Interviewer: What is the target?

Designer: An anti-anti-sigma factor from Novispirillum itersonii, or possibly one domain of it.

Interviewer: And the site?

Designer: A largely helical surface with adjoining loops, mixing hydrophobic and charged side chains. The structures and binding effects are all computed, not measured, and may be mistaken.

Interviewer: The target sequence is: MDYTVTSSGDTRTASLKGRLTFQEQRLFRTLIEDMFSEAAARYVIDLKQVEYIDSSGLGMLLIARKRAQQAKAVIALTNVPANARETFTTARFEDLFEISG

The starting antibody Fv is: VH: QVQLQESGPGLVKPSETLSLTCTVSGGSNIFYPISWIRQPPGKGLEWIGYIDALGKAEYNPSLKSRVTISVDTAKNQFSLNLNSVTAADTAVYYCARFDINVDDVKFLFIGMGVWGQGTPVTVSS VL: DIVMTQSPLSLPVTPGEPASMSCRSSQSLLFSDGDSSLDWYLQKPGQSPQLLIYLASNRFSGVSDRFSGSGSGTNFTLKISRVEAEDVGVYYCMQFYGTPFTFGPGTKVDIK

We number sequentially along the heavy chain (HC) and light chain (LC); unprefixed residues are the target's. How does HC Val102 to Thr, in CDR-H3, alter the interaction?

Designer: The valine grazes Gly59 and Ile63. The predicted interaction is essentially unaltered, so the starting design remains our template, the best so far. The similarly shaped threonine makes no steady contact, suggesting little rests on it here.

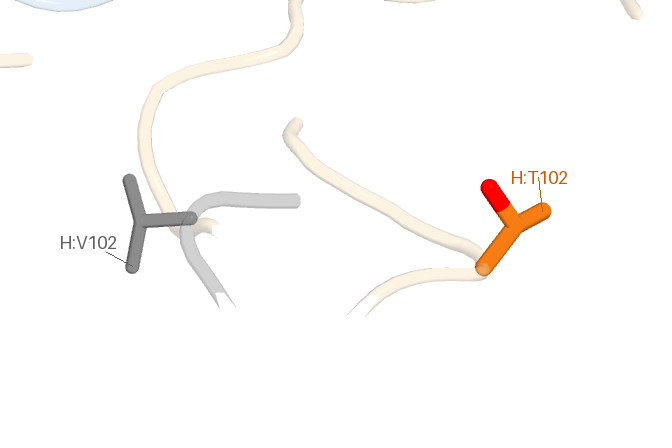
HC Val102 to Thr, with the old side chain gray, the new one orange, and no target residue (blue in these close-ups) near enough to draw. Only one of the repeated predictions is pictured each time, with dashes for its possible hydrogen bonds; the description keeps to bonds found in a majority of the models.

Interviewer: Is HC Ala57 to Ser with LC Phe31 to Arg better, worse or a tie?

Designer: The alanine has no steady contact, and the phenylalanine brushes Arg26. Worse, by prediction. No reliable pose emerges. Another positive charge near Arg26 and Arg29 could be repelled, but neither replacement is isolated.

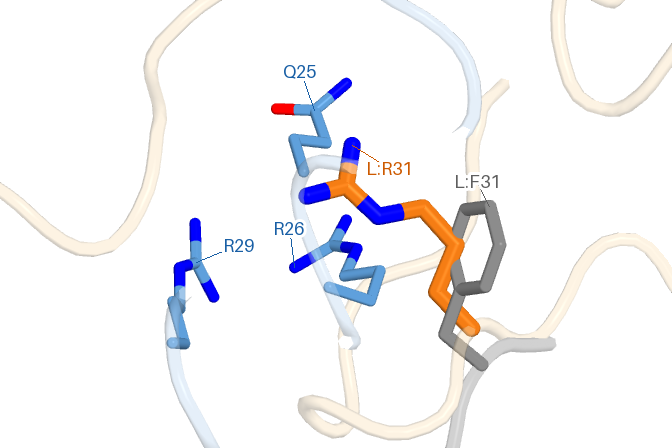
LC Phe31 to Arg, laid onto the earlier pose beside Gln25, Arg26 and Arg29.

Interviewer: Should LC Thr99 to Leu, in CDR-L3, go forward?

Designer: The threonine has no lasting hold on the target. Yes, it seems to boost predicted binding, and this becomes the template. Leucine rests against Gln23, probably because it reaches farther, while HC Leu108 gains contact with Gln25 and Arg26.

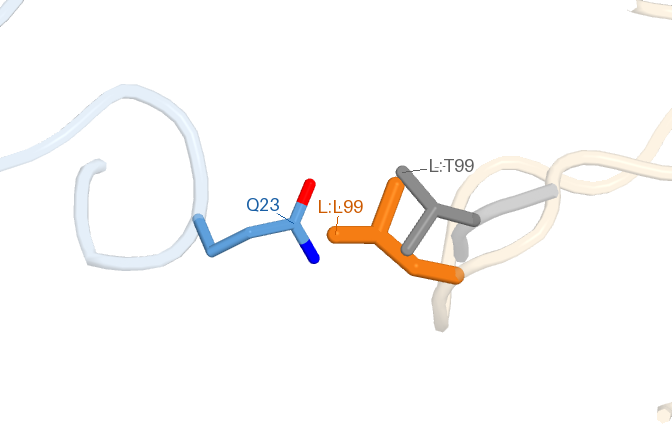
LC Thr99 to Leu, with Gln23.

Interviewer: Does HC Leu54 to Val retain less affinity than the template?

Designer: This CDR-H2 leucine lies against Asp54, Ser55 and Thr87. Yes, the variant is predicted to retain less, so leucine stays. Valine keeps only Ser55, apparently being too short to span the patch.

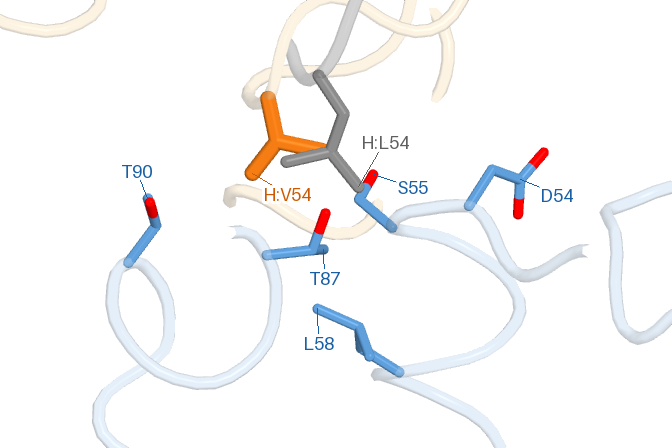
HC Leu54 to Val, with Asp54, Ser55 and Thr87.

Interviewer: What does HC Pro33 to Leu do?

Designer: The proline, in CDR-H1, contacts Phe22. The modelled interaction is enhanced, giving a new template. Leucine also meets Phe22, while HC Ile100 gains Ser55 and Ser56 and HC Val102 gains Leu62. The benefit may come from CDR-H3 settling differently.

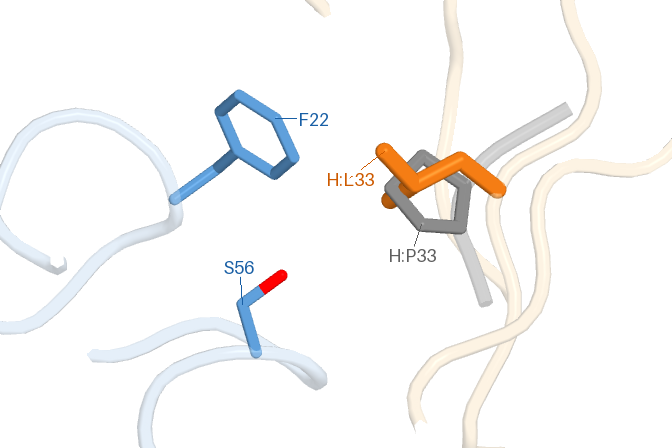
HC Pro33 to Leu, with Phe22 and Ser56.

Interviewer: How would you rate HC Lys56 to Tyr?

Designer: The lysine lies along Tyr52 and Asp54. A predicted tie, so it stays. Tyrosine hydrogen-bonds to Arg19 and touches Thr21 and Asp54, seemingly trading one set of contacts for an equivalent one.

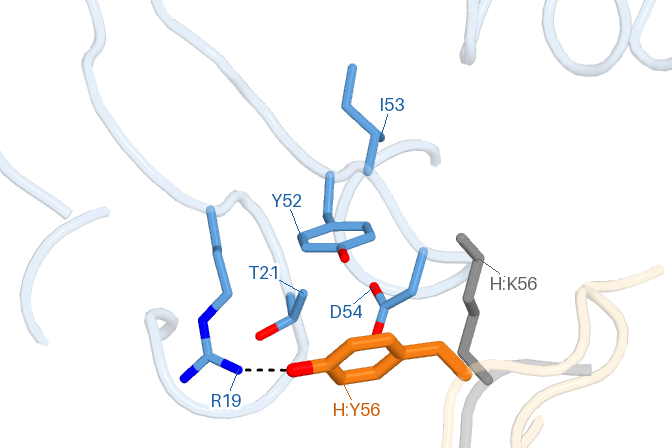
HC Lys56 to Tyr, with Arg19, Thr21, Tyr52 and Asp54.

Interviewer: Is HC Phe31 to His with LC Leu99 to Gln worth keeping?

Designer: The phenylalanine covers Leu58, Gly59 and Leu62, and the leucine meets Gln23. No, the pair is expected to undermine binding. Histidine keeps only Leu62, while glutamine adds a hydrogen bond to Gln23. Lost hydrophobic packing may outweigh that bond, though either replacement could be responsible.

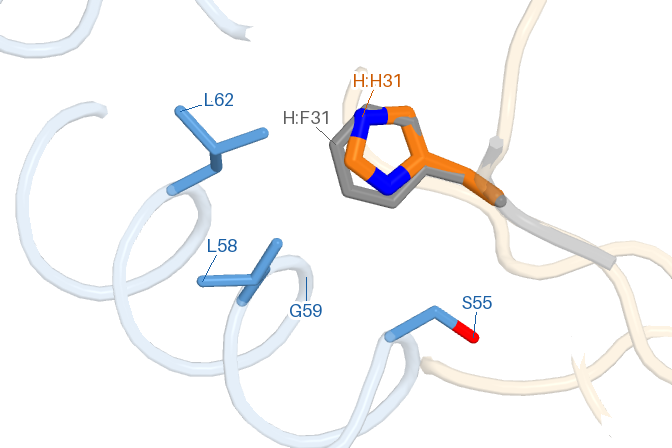
HC Phe31 to His, with Leu58, Gly59 and Leu62.

Interviewer: Does HC Asp52 to Gln with LC Ser32 to Gln cost affinity?

Designer: The aspartate hydrogen-bonds to Ser55's backbone and side chain, close to the like-charged Asp54. The serine skims Arg29 and Thr30. Yes, predicted affinity falls, and the template stands. HC Gln52 hydrogen-bonds to Asp54 and Ser56 instead, and LC Gln32 finds no steady partner. The short aspartate's fit to Ser55 may matter more than relieving repulsion, but the pairing leaves that uncertain.

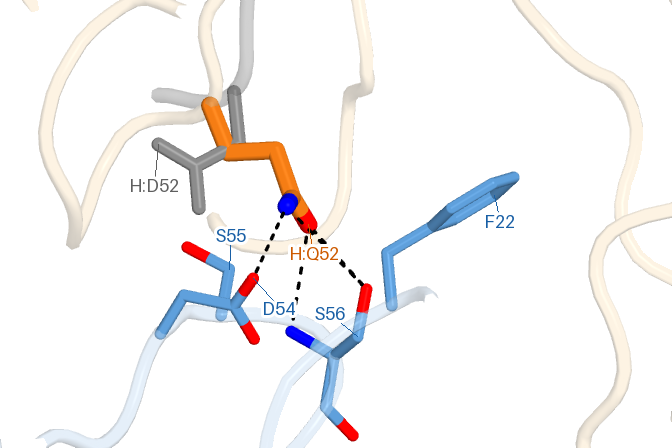
HC Asp52 to Gln, with Asp54, Ser55 and Ser56.

Interviewer: How does HC Phe109 to Tyr affect the interaction?

Designer: This CDR-H3 ring sits against Phe22, Gln25 and Ser56. The computed interaction is about the same, and phenylalanine stays. Tyrosine loses Ser56 but keeps the others, so the shared ring probably does the work.

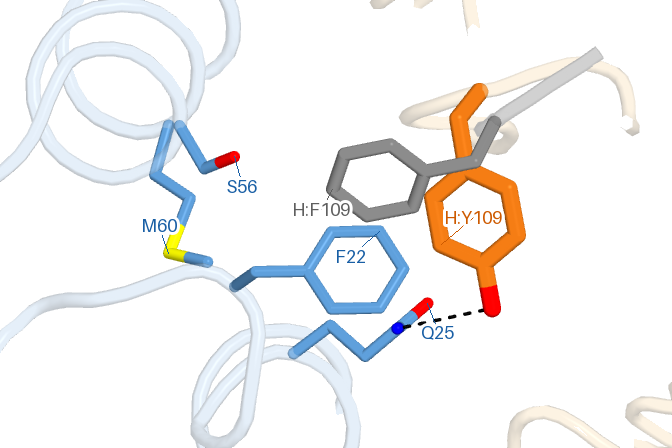
HC Phe109 to Tyr, with Phe22, Gln25 and Ser56.

Interviewer: What is the verdict on HC Tyr50 to Phe with HC Val102 to Thr?

Designer: The tyrosine contacts Phe22, and the valine now contacts Gly59 and Leu62. Better, in the prediction, so both enter the template. Phenylalanine keeps Phe22 and threonine keeps Leu62. HC Val105 gains packing and a backbone hydrogen bond with Arg29, and LC Leu99 reaches Phe22, although LC Asp35 loses its salt bridge to Arg29. These shifts may explain the gain, which neither replacement can claim alone.

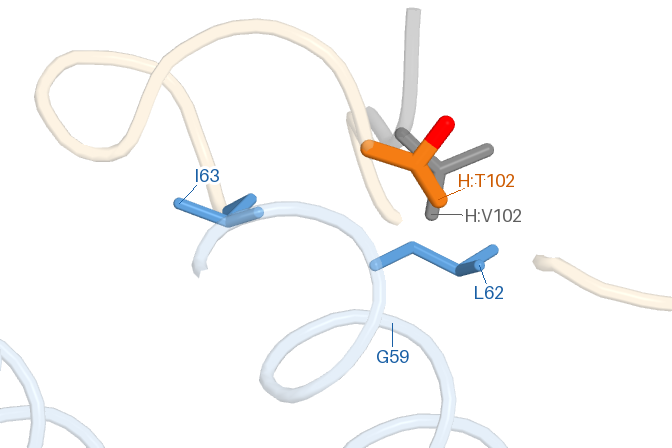
HC Val102 to Thr, with Gly59, Leu62 and Ile63.

Interviewer: Should HC Phe98 to Met with LC Asp33 to Gly be carried forward?

Designer: The phenylalanine presses on Phe22, and the aspartate forms a salt bridge with Arg29. Yes, predicted binding improves, and both join the template. Yet methionine only grazes Phe22, and glycine hardly reaches Arg29. HC Thr102 picks up Gly59, but the contacts don't really explain this result.

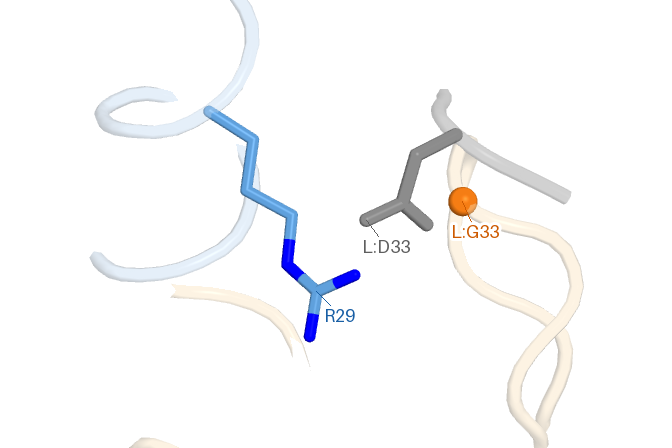
LC Asp33 to Gly, with Arg29.

Interviewer: Does HC Val105 to Leu hold less affinity?

Designer: The valine nestles against Phe28, Arg29 and Ile63, its backbone hydrogen-bonded to Arg29. No, modelled affinity is about the same, so valine stays. Leucine preserves those contacts, suggesting room for either aliphatic side chain.

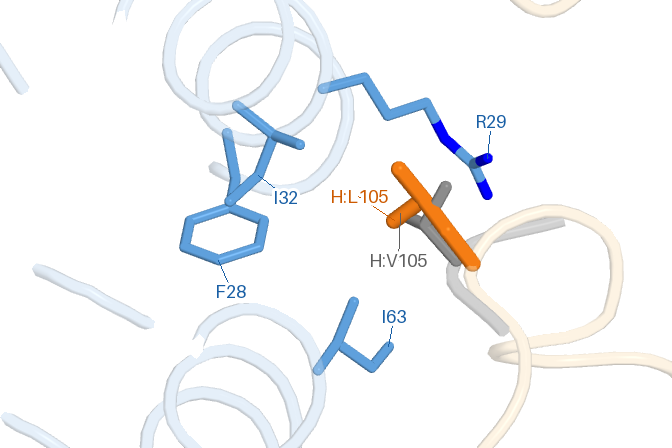
HC Val105 to Leu, with Phe28, Arg29 and Ile63.

Interviewer: What happens with HC Phe50 to Tyr, restoring the original residue?

Designer: The phenylalanine leans on Phe22. The predicted interaction is effectively unchanged, as is the template. Tyrosine touches Phe22 only lightly. Either ring seems acceptable here, so removing the hydroxyl is unlikely to explain the earlier gain by itself.

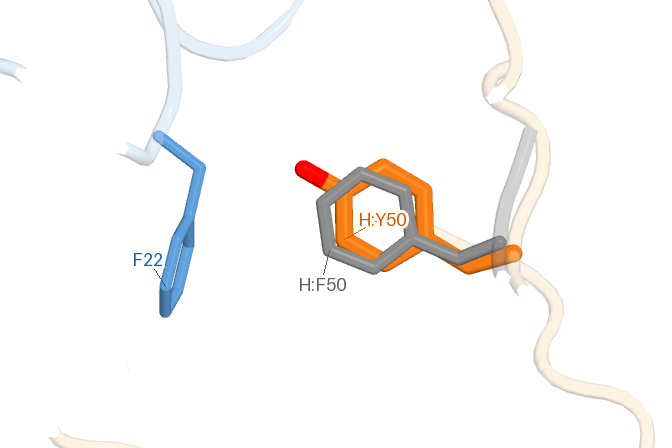
HC Phe50 to Tyr, with Phe22.

Interviewer: Better, worse or a tie for HC Ile30 to Leu with LC Phe101 to Tyr?

Designer: The isoleucine's backbone hydrogen-bonds to Ser55, and the phenylalanine contacts Phe22. Far worse, by prediction, so neither is kept. Leucine retains the bond and adds Thr90 and Ala91, and tyrosine still meets Phe22. However, LC Leu99 loses Phe22 and HC Thr102 loses Gly59. A hydroxyl might disturb the cluster around Phe22, but the replacements aren't separated, and the contacts hardly account for so large a drop.

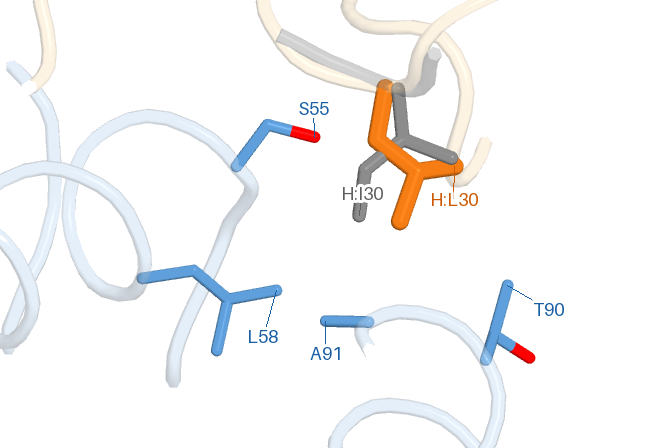
HC Ile30 to Leu, with Ser55, Thr90 and Ala91.

Interviewer: Should LC Ser32 to Gly be adopted?

Designer: The serine, in CDR-L1, brushes Arg29 and Glu33. It's optional: predicted binding seems unaffected, and serine stays. Glycine still skims Arg29, and HC Val105 loses its backbone bond there at no evident cost. This position appears peripheral.

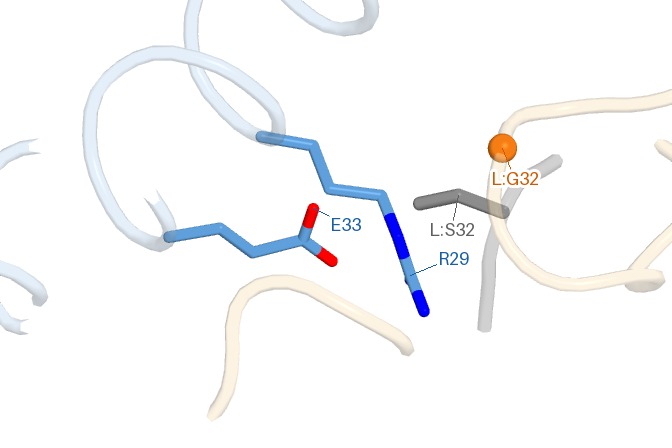
LC Ser32 to Gly, with Arg29 and Glu33.

Interviewer: Which design is best overall?

Designer: The one combining HC Pro33 to Leu, HC Tyr50 to Phe, HC Phe98 to Met, HC Val102 to Thr, LC Asp33 to Gly and LC Thr99 to Leu. It is predicted to bind far better than the start, with a confidently modelled interface.

Its sequence is: VH: QVQLQESGPGLVKPSETLSLTCTVSGGSNIFYLISWIRQPPGKGLEWIGFIDALGKAEYNPSLKSRVTISVDTAKNQFSLNLNSVTAADTAVYYCARMDINTDDVKFLFIGMGVWGQGTPVTVSS VL: DIVMTQSPLSLPVTPGEPASMSCRSSQSLLFSGGDSSLDWYLQKPGQSPQLLIYLASNRFSGVSDRFSGSGSGTNFTLKISRVEAEDVGVYYCMQFYGLPFTFGPGTKVDIK

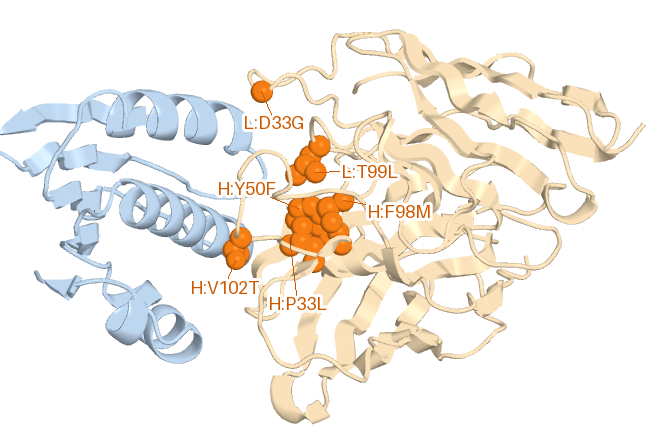
The final complex, with the target pale blue, the binder pale orange and the changed side chains as orange spheres.

Interviewer: So what does this target want from a binder?

Designer: The predictions favor surrounding Phe22 with hydrophobic side chains: rings at HC 50, HC 109, LC 96 and LC 101, plus leucine at LC 99, which also meets Gln23. Along the helices, they favor HC Phe31 over Leu58, Gly59 and Leu62, and valine or leucine at HC 105 against Phe28, Arg29 and Ile63. Beside Ser55, the favored design keeps the hydrogen-bonding HC Asp52 and HC Leu54. Its salt bridges join HC Glu58 to Arg19, HC Asp103 to Lys66 and LC Asp35 to Arg29, though none is tested directly.

The predictions argue against shortening HC Leu54. On paired evidence only, they also discourage arginine at LC 31, polar replacements at HC 31 and LC 99, glutamine at HC 52 and LC 32, and especially HC Leu30 with LC Tyr101. Extra hydrogen bonds alone are no promise of better predicted binding.